# Reshaping a nanobody interface against IscA

Our target was the iron-binding protein IscA from Gammaproteobacteria: MAITLTDTAAQRIRDFLDKRGKGIGLRLGVKPSGCSGMAYVMEFADELQDEDQVFEDKGVKLIIDPKSLLYLDGTELDYAKEGLNEGFKFNNPNEKDRCGCGESFTV

Our starting binder was a 117-residue nanobody: QLQLVESGGGLVQAGGSMRLSCAASGFEDIDPDGWHRQAPGKQRELVAKIFHDTTEYDDSVKGRFTISRDNTKNTVYLQMNSLKVEDTAVYYCAAISLDNPFRPPYWGQGTQVTVSS

This is the structural model for those sequences.
Amino acid sequence: MAITLTDTAAQRIRDFLDKRGKGIGLRLGVKPSGCSGMAYVMEFADELQDEDQVFEDKGVKLIIDPKSLLYLDGTELDYAKEGLNEGFKFNNPNEKDRCGCGESFTV
Amino acid sequence: QLQLVESGGGLVQAGGSMRLSCAASGFEDIDPDGWHRQAPGKQRELVAKIFHDTTEYDDSVKGRFTISRDNTKNTVYLQMNSLKVEDTAVYYCAAISLDNPFRPPYWGQGTQVTVSS
């Protein structure tokens, strides 16, 4: 399994999809950020693209383009809740460093 | 263009009630999910949040405020009862993107609520 979900992340994603009333799954990716950094991106997808790779965990389809998969392989996606502050969290074993905000990393 | 339209604010006496509304309209799948407020000289704070039938409230408003949602109108409401002078603030509607859950919330323009003694 290239990408996995915690139970809390899977439930939150299913709740989002139910609320949307459409969509086939969650698209995950990375974009360049700065000279050598990468930034995580995610969005719900309504359809597949030609080169998409699809993984499924806990009833959720995860959709990743091949270039992003190089950086995301082995990542666990979690959903953390600390009081009223909530959000998705990438636990990525490929990171060497992460910026102070936690949204960018190096490999 | 995305719009979050807040309504229902104004002047009310302490002990009174008021209902705020926030409707989302525009080109994106945007879902109003909560209310925040900012009193003069203070930071914006969460008042109430609703997501997929789960509600959460700041302790200072529990038992007095009720958040609710009309999915057919894409509108969220805040019923404020037993209002106190310390509830005086600009109240902001917050909305989330249903397409991009990593995006920060969208904010309305704010509506003034003034509670007089």
């Amino acid at each position: 399994m290239a990408i996995t979900l915690t139970d809390t992340a899977a439930q939150r994603i299913r709740d989002f999809l139910d609320k949307r009333g459409k969509g086939i799954g969650l698209r995950l990716g990375v974009k360049p950020s700065g000279c050598s950094g990468m930034a995580y991106v995610m969005e719900f997808a309504d359809e597949l693209q030609d080169e998409d790779q699809v993984f499924e965990d806990k009833g959720v389809k995860l959709i990743i383009d091949p270039k992003s998969l190089l950086y995301l392989d082995g990542t666990e996606l979690d959903y953390a809740k600390e009081g009223l502050n909530e959000g998705f969290k990438f636990n990525n074993p490929n990171e060497k460093d992460r910026c102070g905000c936690g949204e960018s990393f190096t490999v | 263009q995305l719009q979050l339209v807040e309504s229902g604010g104004g002047l009310v006496q302490a002990g009174g009630s008021m209902r705020l509304s926030c409707a989302a309209s525009g080109f994106e799948d945007i879902d109003p999910d909560g209310w925040h407020r900012q009193a003069p000289g203070k930071q914006r704070e969460l008042v109430a949040k609703i997501f997929h039938d789960t509600t959460e409230y700041d302790d200072s408003v529990k038992g007095r405020f009720t958040i609710s949602r009309d999915n057919t109108k894409n509108t969220v409401y805040l019923q404020m009862n037993s209002l106190k002078v310390e509830d005086t603030a600009v109240y902001y509607c917050a909305a989330i993107s249903l397409d991009n859950p990593f995006r920060p919330p969208y904010w309305g323009q704010g509506t003034q609520v003034t509670v007089s003694s």

The site on IscA combined a helical stretch, bearing Phe16 among charged residues such as Lys19 and Arg20, with strands carrying hydrophobic Met42, Phe44, Phe88 and Phe90. It also took in the target's Leu84, in a loop between Lys81 and Glu86. Numbering runs sequentially along each chain, not by an antibody scheme.

All structures and binding changes here were computed, not measured in the lab. Each variant was compared with its parent, the best design up to that point.

## 1. Leu98Trp

We began with Leu98Trp in CDR3, and its predicted consequence was a loss of binding. Leucine had rested against the target's Phe16, Lys19 and Arg20, with a backbone hydrogen bond to Arg20. With tryptophan, the binder could not be placed reliably, perhaps because the broad ring fitted poorly there.

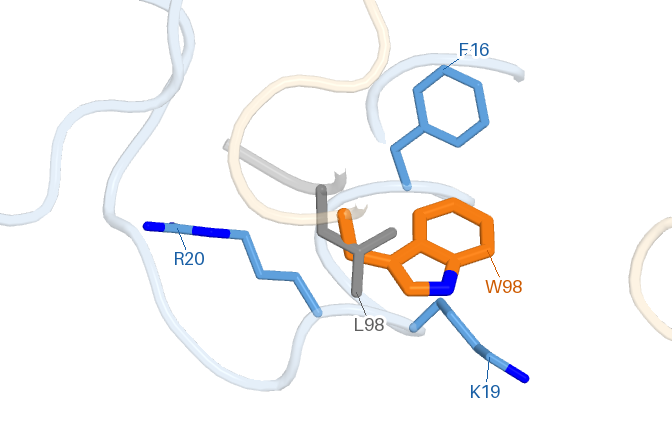
Leu98Trp, with the old side chain in gray, the new one in orange, and target Phe16, Lys19 and Arg20 in blue. Throughout, dashed lines are the polar contacts of just the one model drawn; only those that persist from model to model count as bonds in the text.

## 2. Glu56Asp

In the Glu56Asp variant, the modelled interaction was strengthened, and this became the parent. The shorter CDR2 side chain kept the salt bridge to target Lys81, gained packing against Leu84, and no longer sat close to Glu86. Plausibly, it eased repulsion between acids while preserving the useful attraction.

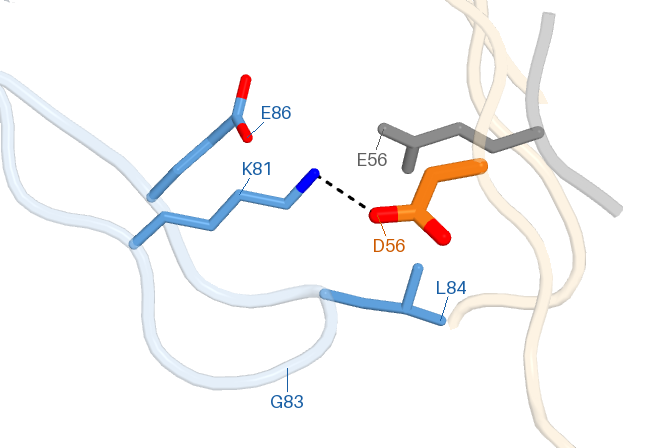
Glu56Asp beside target Lys81, Leu84 and Glu86.

## 3. Phe102His

According to the model, Phe102His likely had little effect on binding, so the parent stayed. In CDR3, phenylalanine had touched target Tyr40, Phe88, Phe90 and Glu103, whereas histidine lay against Met42. The contacts did not explain why that trade was tolerated.

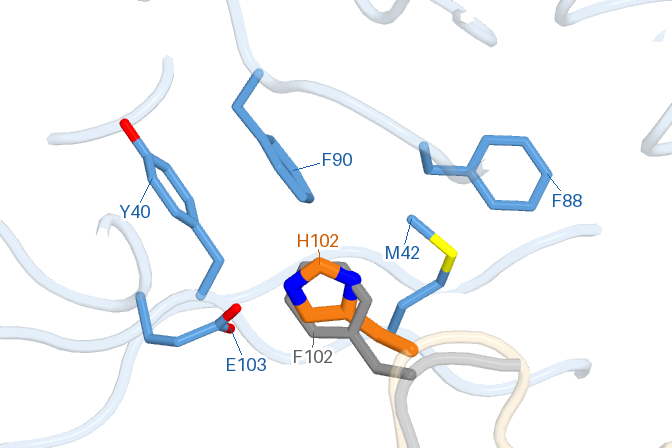
Phe102His among target Tyr40, Met42, Phe88, Phe90 and Glu103.

## 4. Ile96Val

Modelling suggested that Ile96Val cost the binder affinity. Both side chains touched target Phe16, but binder His52 lost its hydrogen bond to target Asp18, and binder Pro101 lost contact with target Met42 and Phe88. Removing a methyl group may have shifted how the loops were seated.

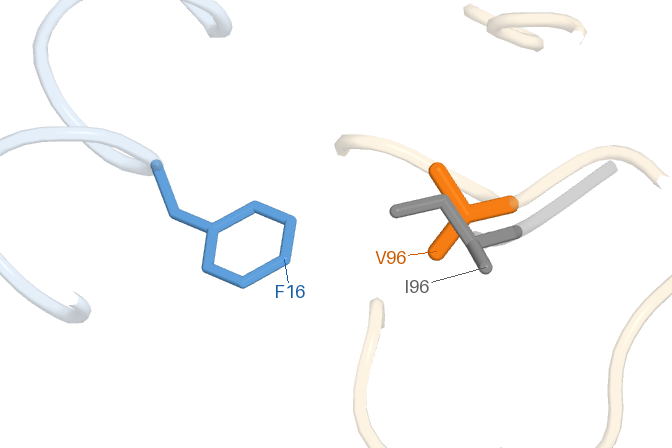
Ile96Val next to target Phe16.

## 5. Lys49His

For Lys49His, the predicted consequence was a large loss of binding. This CDR2 lysine had formed a salt bridge with target Glu86 and a hydrogen bond to the Leu84 backbone. Histidine, shorter and mostly neutral, probably could not replace those links, and no dependable complex emerged.

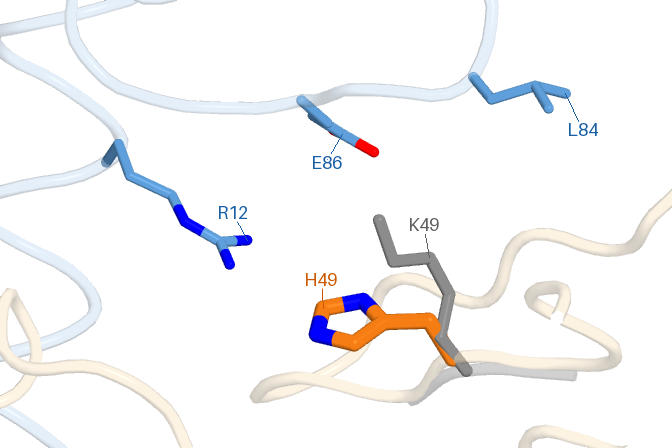
Lys49His with target Arg12, Leu84 and Glu86.

## 6. Leu98Met

In the Leu98Met variant, the computed interaction was greatly weakened. Leucine's fit against target Phe16, Lys19 and Arg20 gave way to an uncertain arrangement. Methionine is hydrophobic too, but unbranched and flexible, which suggested that shape mattered here.

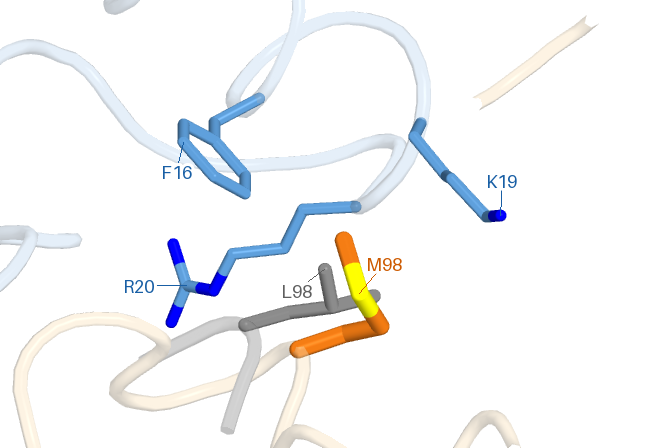
Leu98Met beside target Phe16, Lys19 and Arg20.

## 7. Ile96Leu

The model indicated that Ile96Leu likely diminished binding. Contact with target Phe16 survived, but binder His52 lost its hydrogen bond to target Asp18, while binder Pro101 and Phe102 came away from target Phe88 and Tyr40, respectively. Binder Asp56 also neared the like charge of target Glu86. As with valine, a small change of shape seemed to spread across the interface.

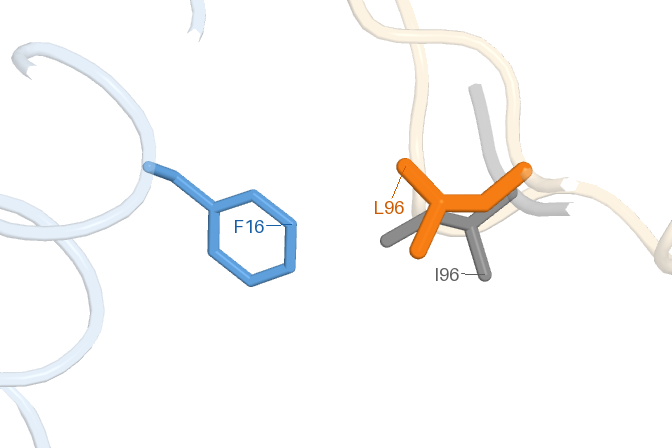
Ile96Leu next to target Phe16.

## 8. Lys49Trp

With Lys49Trp, modelling pointed to a steep fall in affinity. Where lysine had engaged target Glu86 and the Leu84 backbone, there was now no trustworthy binding geometry. Together with histidine, this argued for a slender, positively charged side chain.

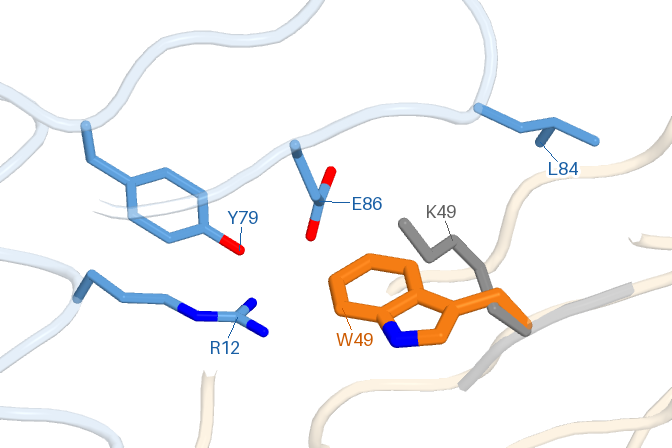
Lys49Trp laid onto the parent's pose, with target Arg12, Tyr79, Leu84 and Glu86.

## 9. Asp99Glu

Asp99Glu brought a predicted loss in complex formation. The CDR3 aspartate had paired with target Arg20 through a salt bridge and with Phe44 through a hydrogen bond between backbones. Glutamate kept the charge but left the binder's placement unresolved, so its extra length may have been hard to reconcile with those links.

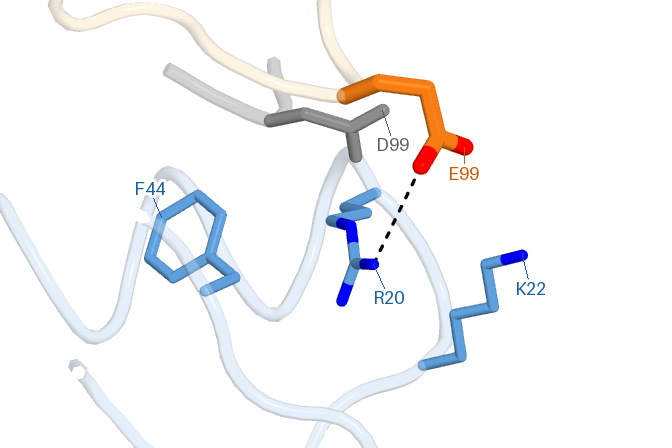
Asp99Glu with target Arg20, Lys22 and Phe44.

## 10. Asp58Glu

In the Asp58Glu variant, the modelled interaction was essentially preserved, and the mutation was not kept. Aspartate had only grazed target Leu84. Glutamate settled against it, while binder Phe102 lost contact with target Tyr40, and these changes may have offset each other.

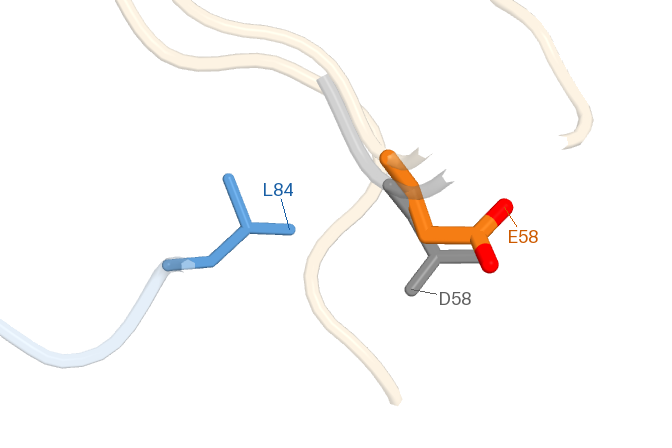
Asp58Glu beside target Leu84.

## 11. Phe51Gly

By the model's account, Phe51Gly likely diminished binding severely. The CDR2 ring had covered Arg12, Asp15 and Phe16 on the target helix. Glycine offered no side chain to fill that space, and the complex became uncertain.

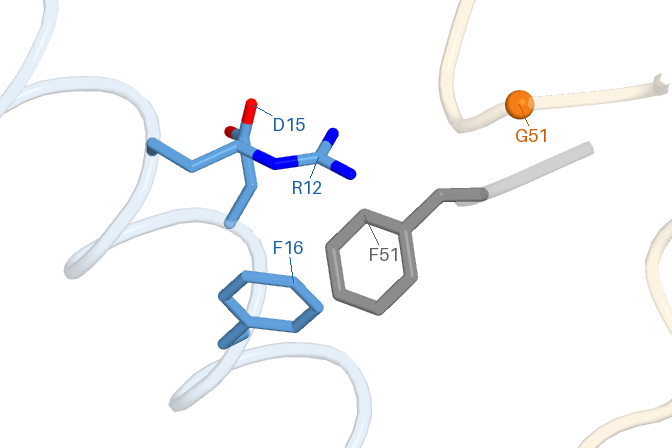
Phe51Gly with target Arg12, Asp15 and Phe16.

## 12. Phe51Thr

Modelling suggested that Phe51Thr also cut affinity sharply, again without a reliable placement. A small, polar side chain apparently could not substitute for the broad ring against target Arg12, Asp15 and Phe16.

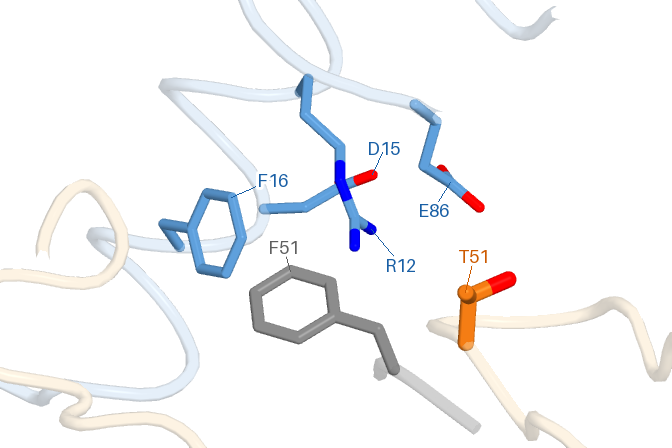
Phe51Thr with target Arg12, Asp15, Phe16 and Glu86.

## 13. Asp56Tyr

The computed consequence of Asp56Tyr was a large loss of binding. Aspartate had formed a salt bridge with target Lys81 and nestled against Leu84, but tyrosine yielded no convincing complex. Lost charge, added bulk or both could have been responsible.

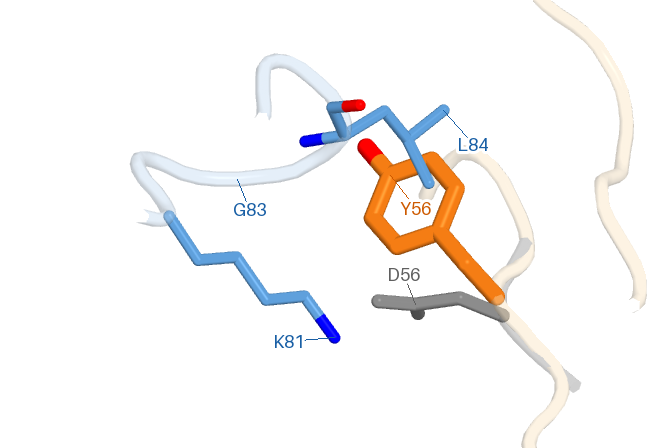
Asp56Tyr laid onto the parent's pose, with target Lys81, Gly83 and Leu84.

## 14. Pro101Leu

In the Pro101Leu variant, the predicted interaction was weakened. Leucine retained proline's contacts with target Phe16, Met42, Phe44 and Phe88, and even added a hydrogen bond between its backbone and that of Met42. Local contacts therefore did not explain the decline. Proline's rigidity may have helped CDR3, or the cost may have come from binder Asp56 approaching negatively charged target Glu86.

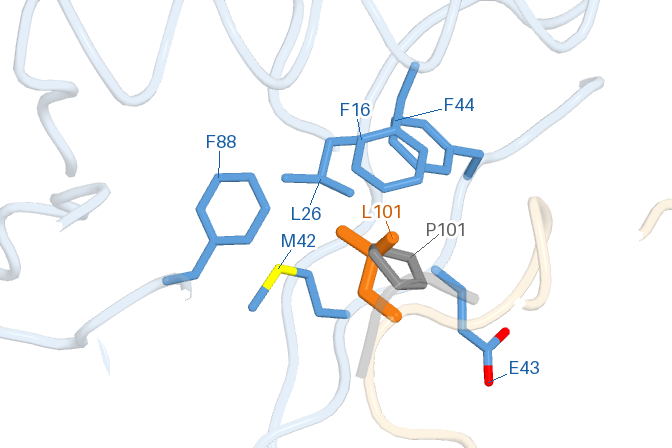
Pro101Leu among target Phe16, Met42, Phe44 and Phe88.

## 15. Asn100Tyr

According to the model, Asn100Tyr likely enhanced binding, and it was carried forward. Asparagine had only brushed target Met42 and Glu43, whereas tyrosine lay against Glu43, perhaps offering its ring to that side chain's carbon stem. Elsewhere, binder His52 gained packing against target Asp18, although binder Pro101 lost contact with target Phe88.

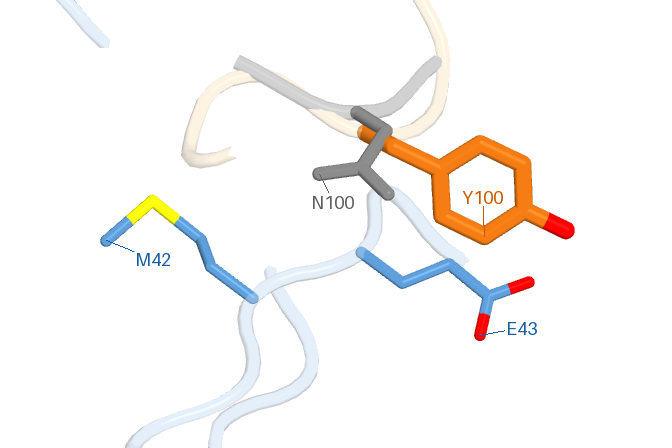
Asn100Tyr beside target Met42 and Glu43.

## 16. Phe102Leu

Upon Phe102Leu, the binder gained greatly in modelled affinity, giving us a new parent. Leucine kept contact with target Tyr40, Met42 and Phe90, and exchanged Phe88 for Val41. Binder Pro101 regained target Phe88, and binder Tyr100 formed a hydrogen bond to target Glu43. A compact, nonaromatic side chain may have let this part of CDR3 settle better than either ring had.

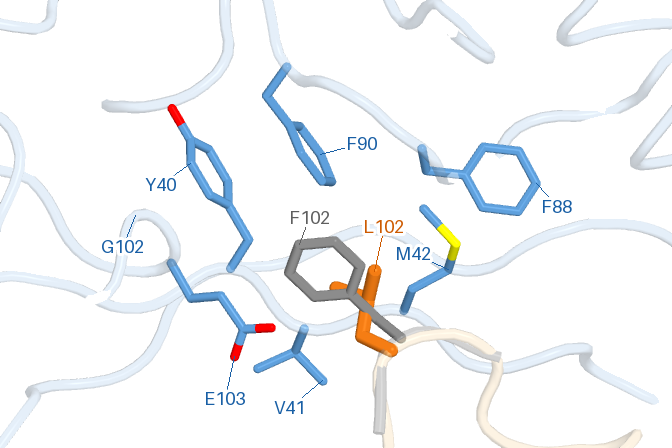
Phe102Leu among target Tyr40, Val41, Met42, Phe88 and Phe90.

## 17. Leu98Glu

For Leu98Glu, the prediction was a heavy loss of binding. An acid might seem suited to target Lys19 and Arg20, but leucine's packing there and on Phe16 was replaced by glancing contact with Arg20 and Phe44. Binder His52 also lost packing against target Asp15 and Asp18, as did binder Pro101 against target Phe88. Nonpolar fit apparently mattered more than complementary charge.

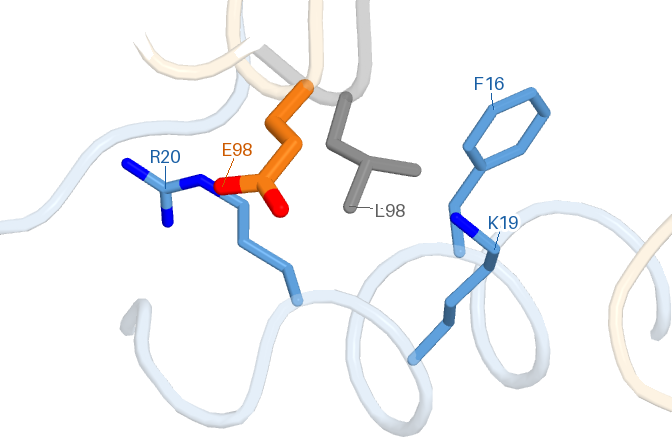
Leu98Glu beside target Phe16, Lys19 and Arg20.

## 18. Arg103Glu

In the Arg103Glu variant, the computed interaction was about the same, and the parent was retained. Neither residue made lasting contact with IscA, which probably explained the tolerance for charge reversal. A new salt bridge between binder Asp29 and target Lys22 brought no evident benefit.

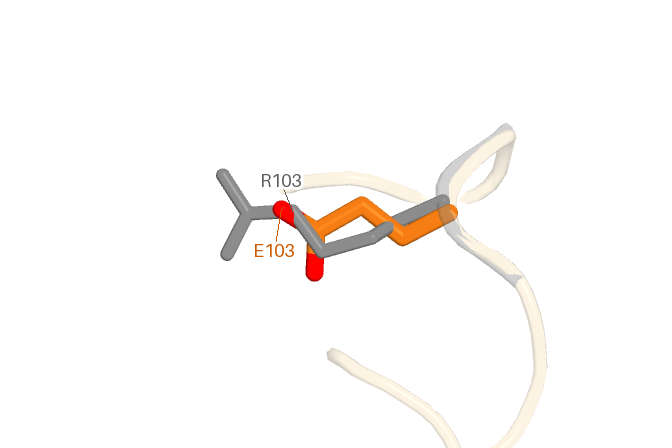
Arg103Glu, with no target residue near enough to draw.

## 19. Tyr100Trp

The model indicated that Tyr100Trp likely diminished binding drastically. Tyrosine had both leaned on target Glu43 and hydrogen-bonded to it, while tryptophan left the binding mode in doubt. Its larger ring, lacking the hydroxyl, may have been unable to reproduce that geometry.

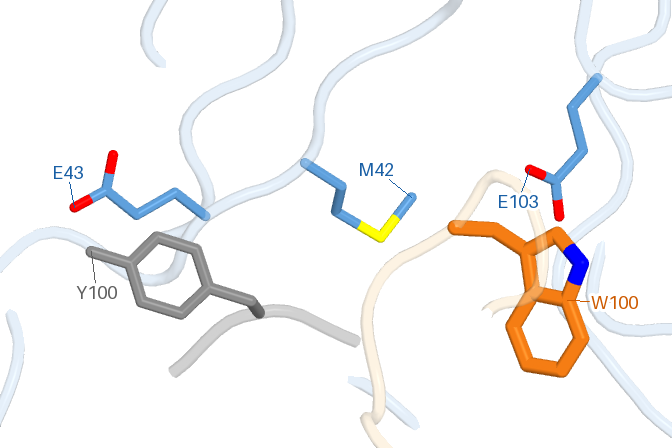
Tyr100Trp laid onto the parent's pose, with target Met42, Glu43 and Glu103.

## What IscA asked of a binder

The best design carried Glu56Asp + Asn100Tyr + Phe102Leu and was predicted to bind far better than the start, with a confidently modelled interface.

Its sequence was: QLQLVESGGGLVQAGGSMRLSCAASGFEDIDPDGWHRQAPGKQRELVAKIFHDTTDYDDSVKGRFTISRDNTKNTVYLQMNSLKVEDTAVYYCAAISLDYPLRPPYWGQGTQVTVSS

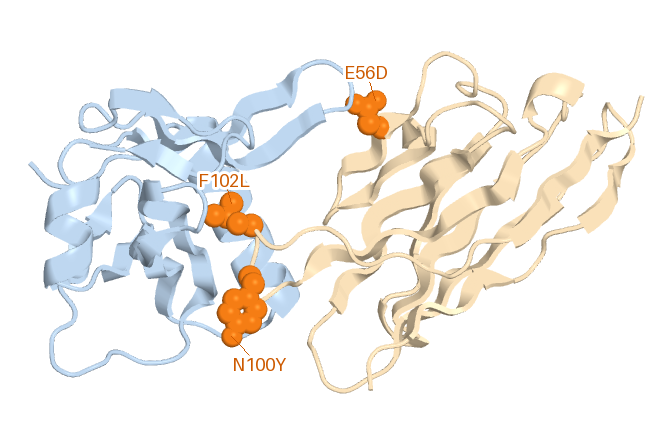
The whole final complex, with IscA in pale blue, the binder in pale orange, and the side chains of Glu56Asp + Asn100Tyr + Phe102Leu as orange spheres.

Against the target helix around Phe16, the predictions favored precisely shaped hydrophobic residues on the binder: aromatic Phe51 and branched Ile96 and Leu98. Across the target strands, they favored rigid Pro101 and compact Leu102 on the binder, with its Tyr100 supplying a ring and a hydrogen bond to target Glu43.

Charges appeared to need the proper reach as well as the proper sign. The favored pairs were binder Lys49 with target Glu86, binder Asp56 with target Lys81, and binder Asp99 with target Arg20, the shorter acid being preferred in both places.

Binder positions 58 and 103 tolerated the mutations tried. The predictions argued against shrinking position 51, putting rings at 49 or 56, enlarging the tyrosine at 100, or replacing the proline at 101. They also disfavored an acid at 98, and even conservative hydrophobic swaps at 96 and 98.